Target, the large ribosomal subunit protein eL14 domain-containing protein from Candida/Metschnikowiaceae (possibly a single domain): MSTTVKTANWRYVEYGRIVLIDNSKLATIVEIIDQKRVLIDGPSINRQAISLNKVVLTPLVLEKLPRGARTATVNKKWAAADIDSKWAATSWAKKLAVRQRRANLTDFERFQVMVLRKQKRLAVSKIAAKA

Starting nanobody (VHH): QVQLVESGGGLVQTGGSLRLSCAASGRTFSDYDMGWFRQAPGKEREFVSSITANGRYPFYANSVKGRFTISRDNAKNTVYLQMNSLKAEDTAVYYCAALSGDSGLIDDPKNYDYWGQGTQVTVSS

The two are predicted to dock like this:
């Protein structure tokens, strides 16, 4: 299984295709809305439309997912196919986890300064301000 | 530029209903997906519902599924939120927002380009 390459040549936009959004969330395609947008759903994400340019196709597929499958059916097939374990075993997911751990250490450092200042209404802190 | 003005908020008893309206000004209203968010005191703004630009695909937060119905009338440049079976936890300021078609996840407020001023909904027991 390729874990580092987003190649459209052999991963298709299809019902049941598992996609990655924002380098962190997985969902499955349940419907093709038009040339640019798909309907996605999953255990960790609410059913919604999203532009294809915002998703990355993974090699994982929910086999025999009905067109327009309801959330309960998606969740059942997701669990039965053990998608979360299959994803976590990929080197792609492992690389993303390492990147997230490194980013979280930076964010944790910034968060600790905010907590020490005891601001319950955490507006964006000036310590780590982003443009 | 799009300006959004919400109306229809108010005080209602538990189990009651309200219908929110969001009137948009601007010739490009039909290019935008439209969403409703709400914010209770001391909490983050949270996604409630959205509808695609053409009106064919409504989406709902799990907390409101089956109780709320979103719709839009592109001829009147208006989006609606019909809220039934209201609960105390629905008490919040409700905001209308516009999302361009190339935006990311519908439940991330950062993806919305335009926001209304909000309308207060209070559900009393």
């Amino acid at each position: 299984m390729s874990t580092t390459v987003k190649t459209a040549n052999w991963r298709y936009v299809e019902y049941g295709r598992i996609v990655l959004i924002d380098n962190s969330k997985l969902a499955t395609i349940v419907e093709i809305i038009d040339q640019k947008r798909v309907l996605i759903d999953g255990p960790s994400i609410n059913r919604q439309a999203i532009s294809l340019n915002k998703v990355v196709l993974t090699p994982l597929v929910l086999e025999k997912l009905p067109r327009g499958a309801r959330t309960a059916t998606v969740n059942k097939k997701w669990a039965a196919a053990d998608i979360d374990s299959k994803w976590a075993a990929t080197s792609w997911a492992k690389k993303l986890a390492v990147r997230q751990r490194r980013a979280n250490l930076t964010d944790f450092e910034r968060f600790q300064v905010m907590v020490l200042r005891k601001q319950k209404r955490l507006a964006v802190s000036k310590i780590a301000a982003k443009a | 530029q799009v300006q959004l003005v919400e109306s229809g908020g108010g005080l209602v008893q538990t189990g009651g209903s309200l219908r929110l309206s969001c009137a948009a000004s601007g010739r490009t209203f039909s290019d935008y997906d439209m969403g409703w968010f709400r914010q209770a005191p001391g909490k983050e703004r949270e996604f409630v519902s959205s509808i695609t630009a053409n009106g064919r695909y409504p989406f709902y937060a799990n907390s409101v599924k089956g109780r709320f119905t979103i719709s839009r009338d592109n001829a009147k440049n208006t989006v609606y939120l019909q809220m039934n079976s209201l609960k105390a936890e629905d008490t919040a300021v409700y905001y209308c927002a516009a999302l361009s078609g190339d935006s990311g996840l519908i439940d991330d407020p950062k993806n919305y380009d335009y926001w209304g001023q909000g309308t207060q909904v209070t559900v009393s027991s």

The site consists mainly of target strand residues (I21, K25, I33, R37, L39 and Q48 to S51), bordered by loop residues such as N46 and R47 and by helical N53 and K54. It mixes hydrophobic patches with basic side chains.

Initially, binder D33 in CDR1 forms a salt bridge with target R37. In CDR2, Y57 rests on target I33, and F59 covers target L39, R47, Q48 and A49. In CDR3, L105 meets target I21 and I106 meets target Q48.

Numbering runs sequentially along each chain, not by an antibody scheme. All structures and effects on binding here are computed, and none is measured. Substitutions are always in the binder, and each variant is compared with the parent sequence, the best design up to that point.

## Variant 1

I106->R is predicted to be deleterious. The backbone hydrogen bond to target Q48 survives, but isoleucine's packing against that residue is lost, and the arginine sits near target R37. Charge repulsion probably adds to the cost.

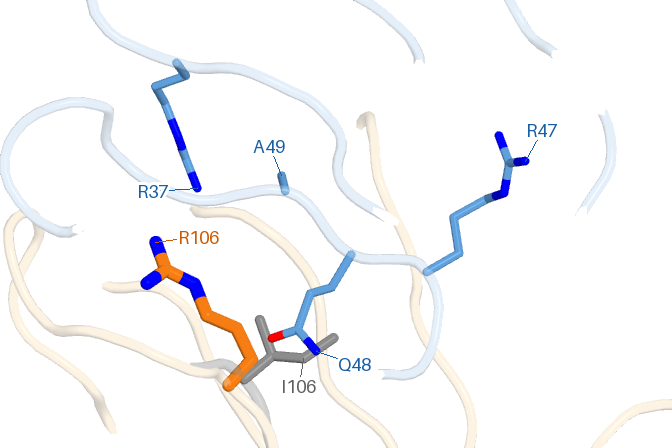
I106->R near target R37 and Q48, with the old side chain gray, the new one orange and target residues blue. In every panel, a dashed line is a polar contact in that particular model; a bond that most other predictions lack is treated as absent in the text.

## Variant 2

With F59->I/D102->N/L105->H/I106->V, the modelled interface deteriorates sharply. The binder can no longer be placed reliably. The set alters residues lying against target L39, I21 and Q48 and neutralizes an acid near target K54, so no single cause stands out.

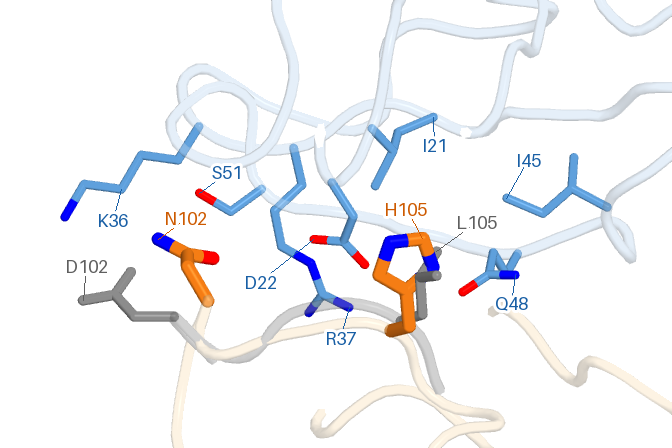
L105->H and D102->N overlaid on the parent pose, with target I21, Q48 and S51.

## Variant 3

S103->D makes predicted affinity fall steeply. This CDR3 serine only grazes target K54, and the variant has no dependable pose. An acid near lysine looks attractive, but the position may be too enclosed to accommodate a charge.

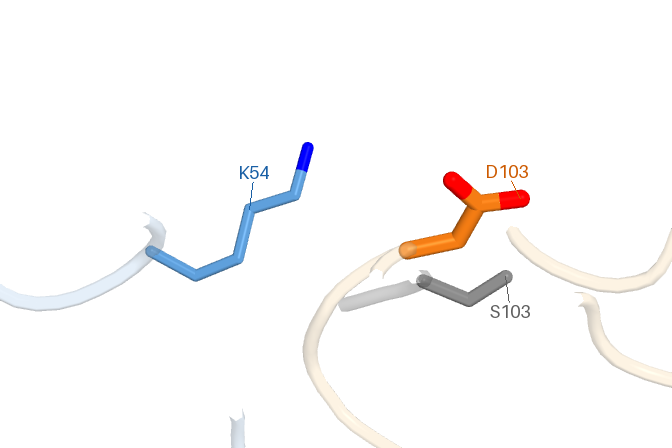
S103->D beside target K54.

## Variant 4

D107->N is predicted to be strongly deleterious. The CDR3 aspartate merely brushes target N46, yet its amide counterpart leaves the pose uncertain. That contact doesn't explain the result, though negative charge may help against this basic surface.

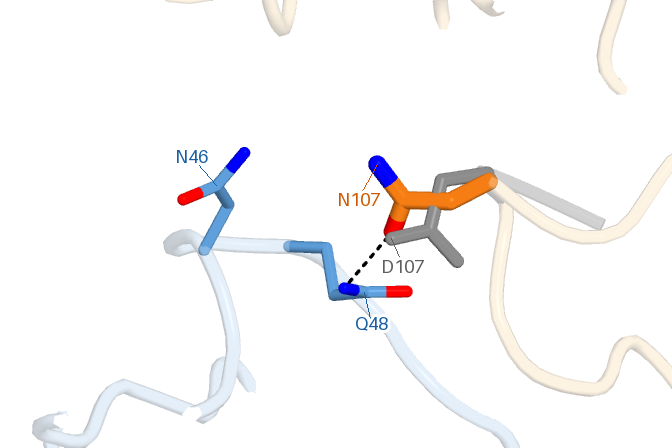
D107->N near target N46 and Q48.

## Variant 5

G101->H is predicted to be neutral. Glycine has marginal contact with target S51 and histidine makes no consistent contact, suggesting that this CDR3 position contributes little directly. The parent sequence stays.

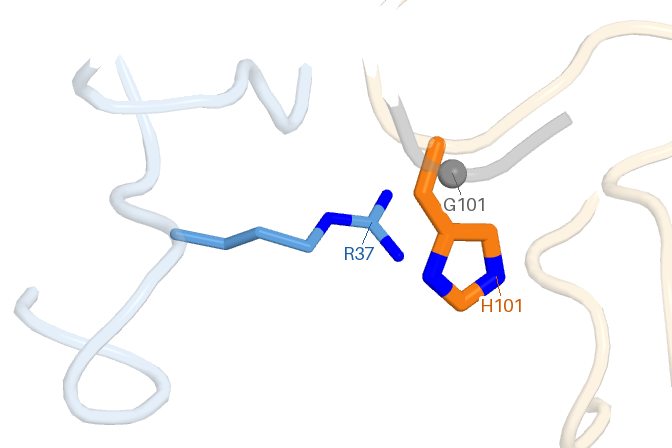
G101->H with target R37.

## Variant 6

Y57->T/F59->I/D102->L/G104->S brings a large fall in predicted affinity, with no trustworthy pose. Both CDR2 rings disappear from the surface around target I33 and L39, while CDR3 changes near target K54. Their effects cannot be separated.

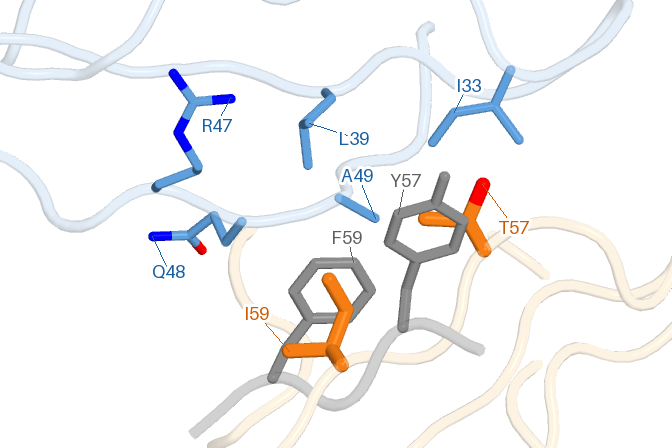
F59->I and Y57->T near target I33, L39 and A49.

## Variant 7

With S103->T, the modelled interface improves. Where serine hardly reached target K54, threonine packs against target I50, hydrogen-bonds to target R37 and pairs backbone to backbone with target S51. Elsewhere, binder Y57 gains contact with target L39, binder D102 with target S51, and binder N62 hydrogen-bonds to target N46.

Threonine keeps the hydroxyl, adds a methyl and favors an extended backbone, which plausibly seats CDR3 along the target strand. This becomes the parent sequence.

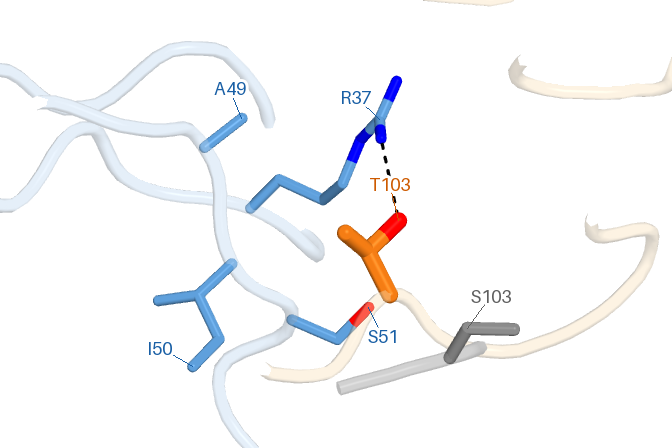
S103->T against target R37, I50 and S51.

## Variant 8

F59->G raises predicted affinity. The ring's contacts with target L39, Q48 and A49 vanish, leaving only a light touch on R47. The hydrogen bond to target N46 passes from binder N62 to a backbone-mediated one from framework Y60.

Removing the bulk may let this stretch settle more comfortably, so a residue with extensive contacts is not necessarily helping. G59 is carried forward.

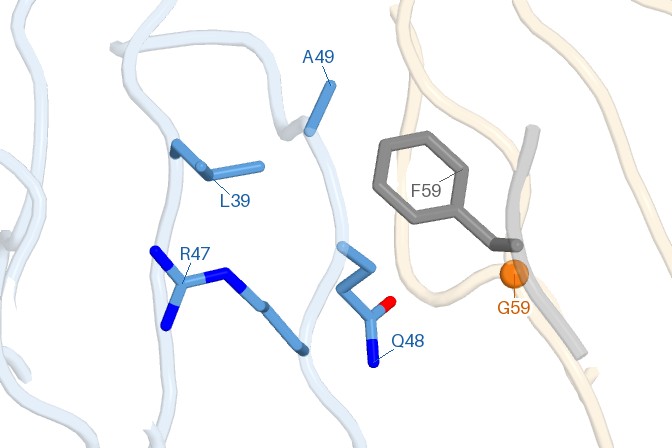
F59->G facing target L39, R47, Q48 and A49.

## Variant 9

Y57->F/G59->L/L105->F/D107->L is predicted to be highly deleterious, and no credible pose emerges. The set removes Y57's hydroxyl, refills position 59, enlarges the residue against target I21 and eliminates the salt bridge that D107 now makes with target K25. Any of these could be responsible.

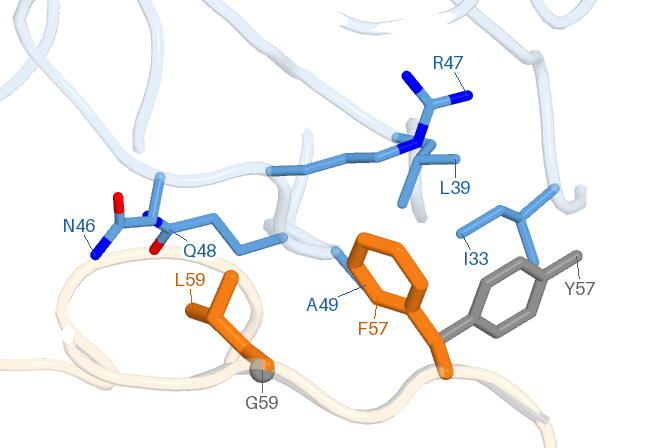
Y57->F and G59->L overlaid on the parent pose, with target I33, L39 and R47.

## Variant 10

N54->D/L99->A/G104->R/I106->H is predicted to be beneficial. In CDR2, previously unengaged position 54 now forms a salt bridge with target R37. R104 lies against target K54, which glycine only skimmed. H106 retains the packing and backbone bond to target Q48 and adds another hydrogen bond, as its polar ring allows. Position 99 has no stable target contact before or after.

Binder D102 also gains packing against target K54, while losing it against N53. Target R37 gives up binder D33 and T103 as partners and ends up near the like charge of binder R56. The gain belongs to the set as a whole, which enters the parent sequence.

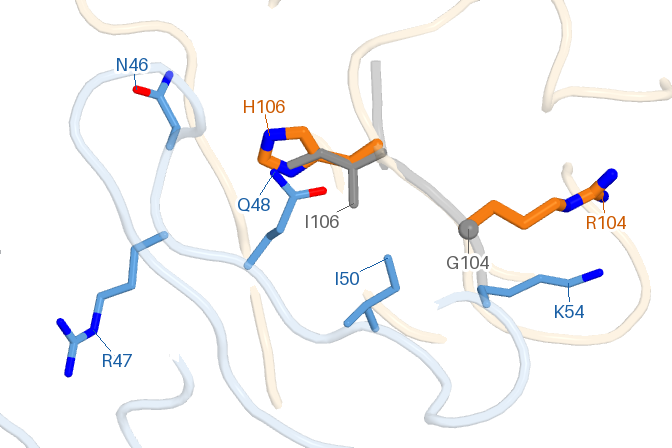
I106->H and G104->R with target Q48, I50 and K54.

## Variant 11

Under Y57->P, the modelled interface deteriorates badly, and the binder's placement becomes uncertain. Tyrosine lies across target I33 and A49. Proline is unlikely to cover that hydrophobic patch and may also distort CDR2.

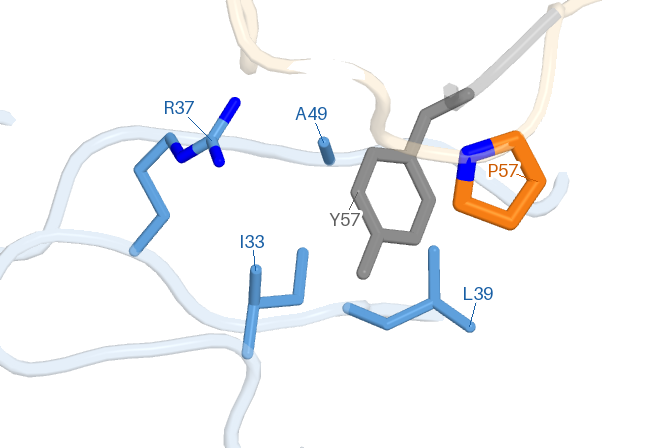
Y57->P overlaid on the parent pose, with target I33, L39 and A49.

## Variant 12

Predicted affinity falls a long way with Y57->I/R104->N/L105->E/D107->Q, which yields no reliable pose. Among other changes, it removes the ring over target I33 and puts an acid where leucine meets target I21 and I50. Both are plausible but unseparated causes.

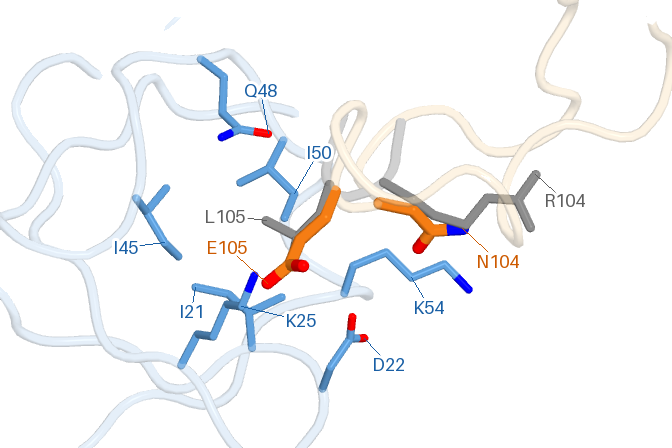
L105->E and R104->N overlaid on the parent pose, with target I21, I50 and K54.

## Variant 13

L105->D is predicted to be severely deleterious. Aspartate keeps contact with target I50 and forms a salt bridge with target K54, but leaves I21. The pose shifts: binder D33 replaces D54 at target R37, and binder Y57 loses target A49 while gaining E31. The new ion pair apparently cannot compensate for leucine's hydrophobic fit.

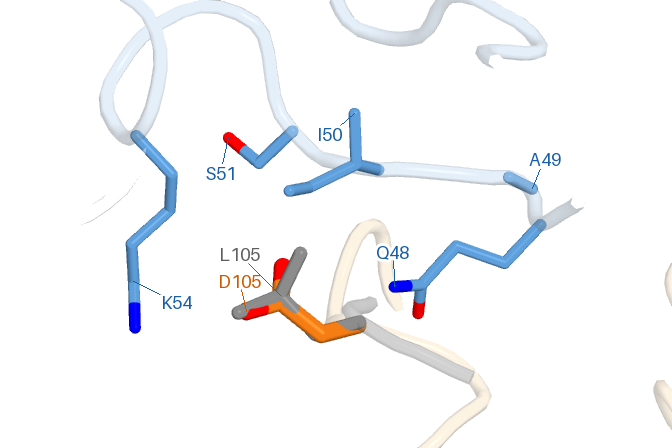
L105->D near target I50 and K54, with the parent binder overlaid on the new pose.

## Variant 14

With T52->L/R56->I/D102->I/L105->P, the modelled interface deteriorates drastically, leaving no convincing pose. Replacing R56 removes a positive charge near target R37. Any benefit is presumably swamped by the other changes, which replace D102, a hydrogen-bond partner of target N53, and the leucine on target I21.

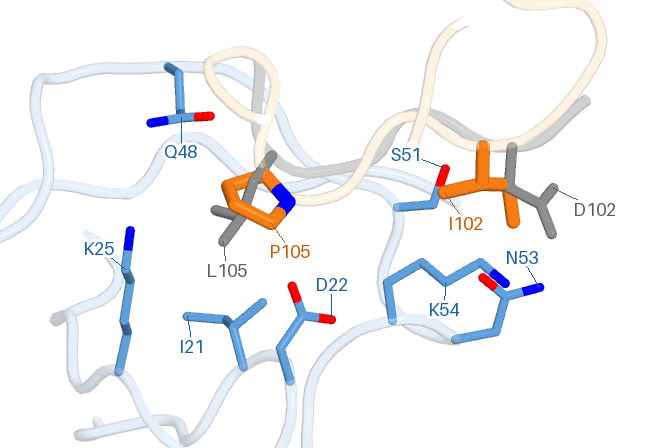
L105->P and D102->I overlaid on the parent pose, with target I21, N53 and K54.

## Variant 15

T52->Q/Y57->Q/D102->L/R104->L sends predicted affinity far down, and the complex is not modelled with confidence. Polar glutamine replaces the ring on target I33, while leucines replace both charged neighbors of target K54. Either mismatch could contribute.

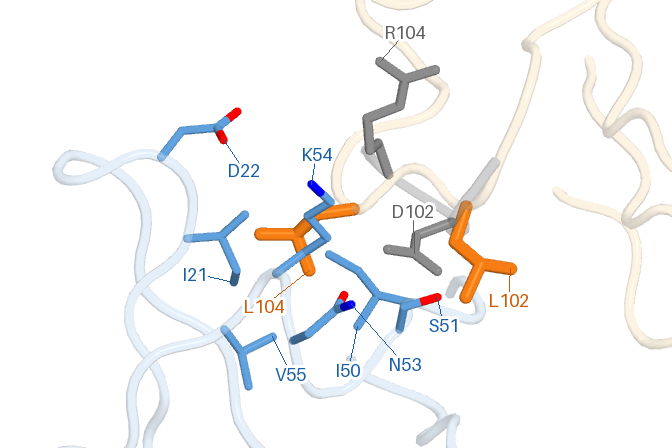
D102->L and R104->L overlaid on the parent pose, with target S51, N53 and K54.

## Variant 16

The reversion R104->G is predicted to be deleterious. Glycine only skims target K54 and its surroundings, and binder D102 loses its packing there too. This isolates a contribution from R104. Despite the like charges, its long chain probably supplies useful contact with the lysine and may help position D102.

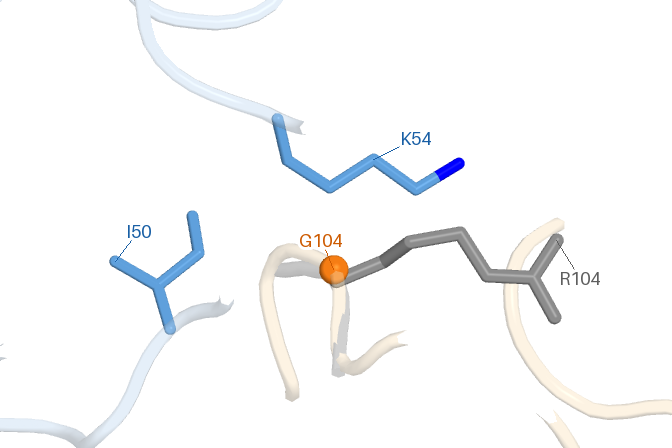
R104->G beside target I50 and K54.

## Variant 17

D102->N lowers predicted affinity. Asparagine preserves the contact with target S51 and the hydrogen bond to N53, but loses K54. Binder Y60 also loses its bond to target N46. As the two side chains are similar in shape, the negative charge near K54 probably matters.

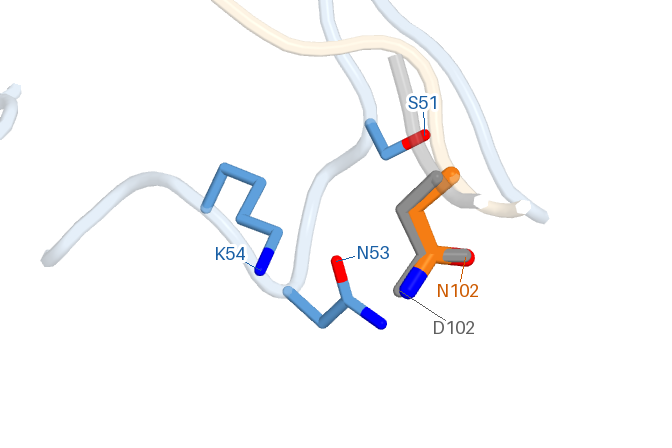
D102->N with target S51, N53 and K54.

## Variant 18

With G101->L/T103->S/R104->G/H106->L, the modelled interface deteriorates greatly. L101 reaches target R37, but S103 lacks the pairing with target S51, G104 scarcely meets target K54, and L106 keeps only the backbone bond to target Q48. Binder D33 again replaces D54 at target R37. Weakening several CDR3 contacts together probably outweighs the new ones.

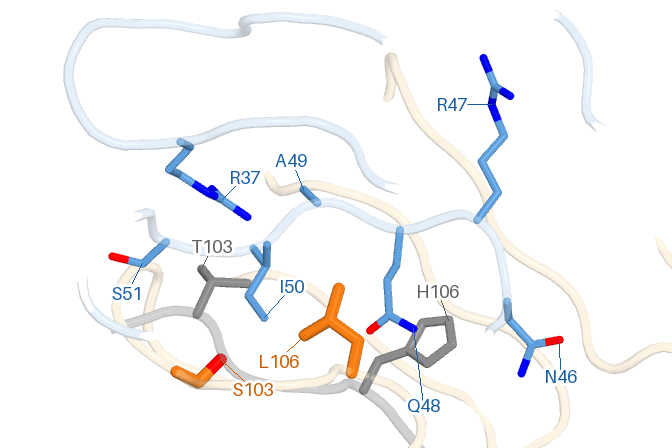
T103->S and H106->L along target Q48, I50 and S51.

## The resulting design

The best design is variant 10: QVQLVESGGGLVQTGGSLRLSCAASGRTFSDYDMGWFRQAPGKEREFVSSITADGRYPGYANSVKGRFTISRDNAKNTVYLQMNSLKAEDTAVYYCAAASGDTRLHDDPKNYDYWGQGTQVTVSS

It carries N54->D/F59->G/L99->A/S103->T/G104->R/I106->H. Its modelled interface is confident and far better than the starting one.

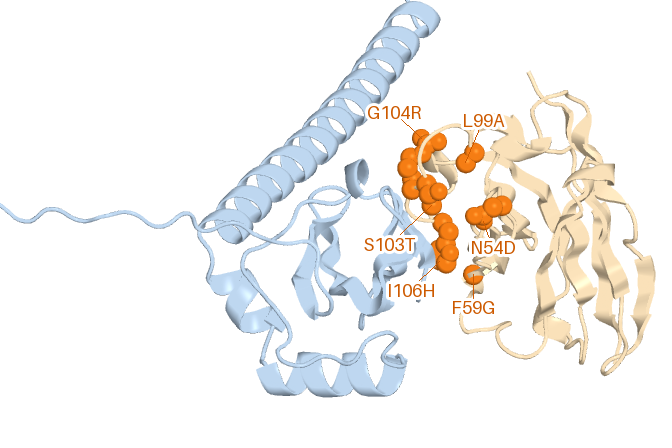
The final complex, with the target pale blue, the binder pale orange and side chains differing from the start as orange spheres.

The predictions favor a CDR3 that follows the target's Q48 to S51 strand. They support threonine at binder position 103 for pairing with target S51, hydrophobic leucine at 105 against target I21 and I50, and an acid at 102 with a long arginine at 104 around target K54. In CDR2, they favor tyrosine at 57 over target I33 and A49, and glycine over phenylalanine at 59. Binder H106 bonding to target Q48 and binder D54 pairing with target R37 fit well, though neither substitution is tested alone.

The predictions argue against acids at 103 or 105, arginine at 106, proline at 57, and neutralizing D102 or D107. Even on this basic surface, added negative charge appears useful only where it leaves the hydrophobic contacts and strand pairing intact.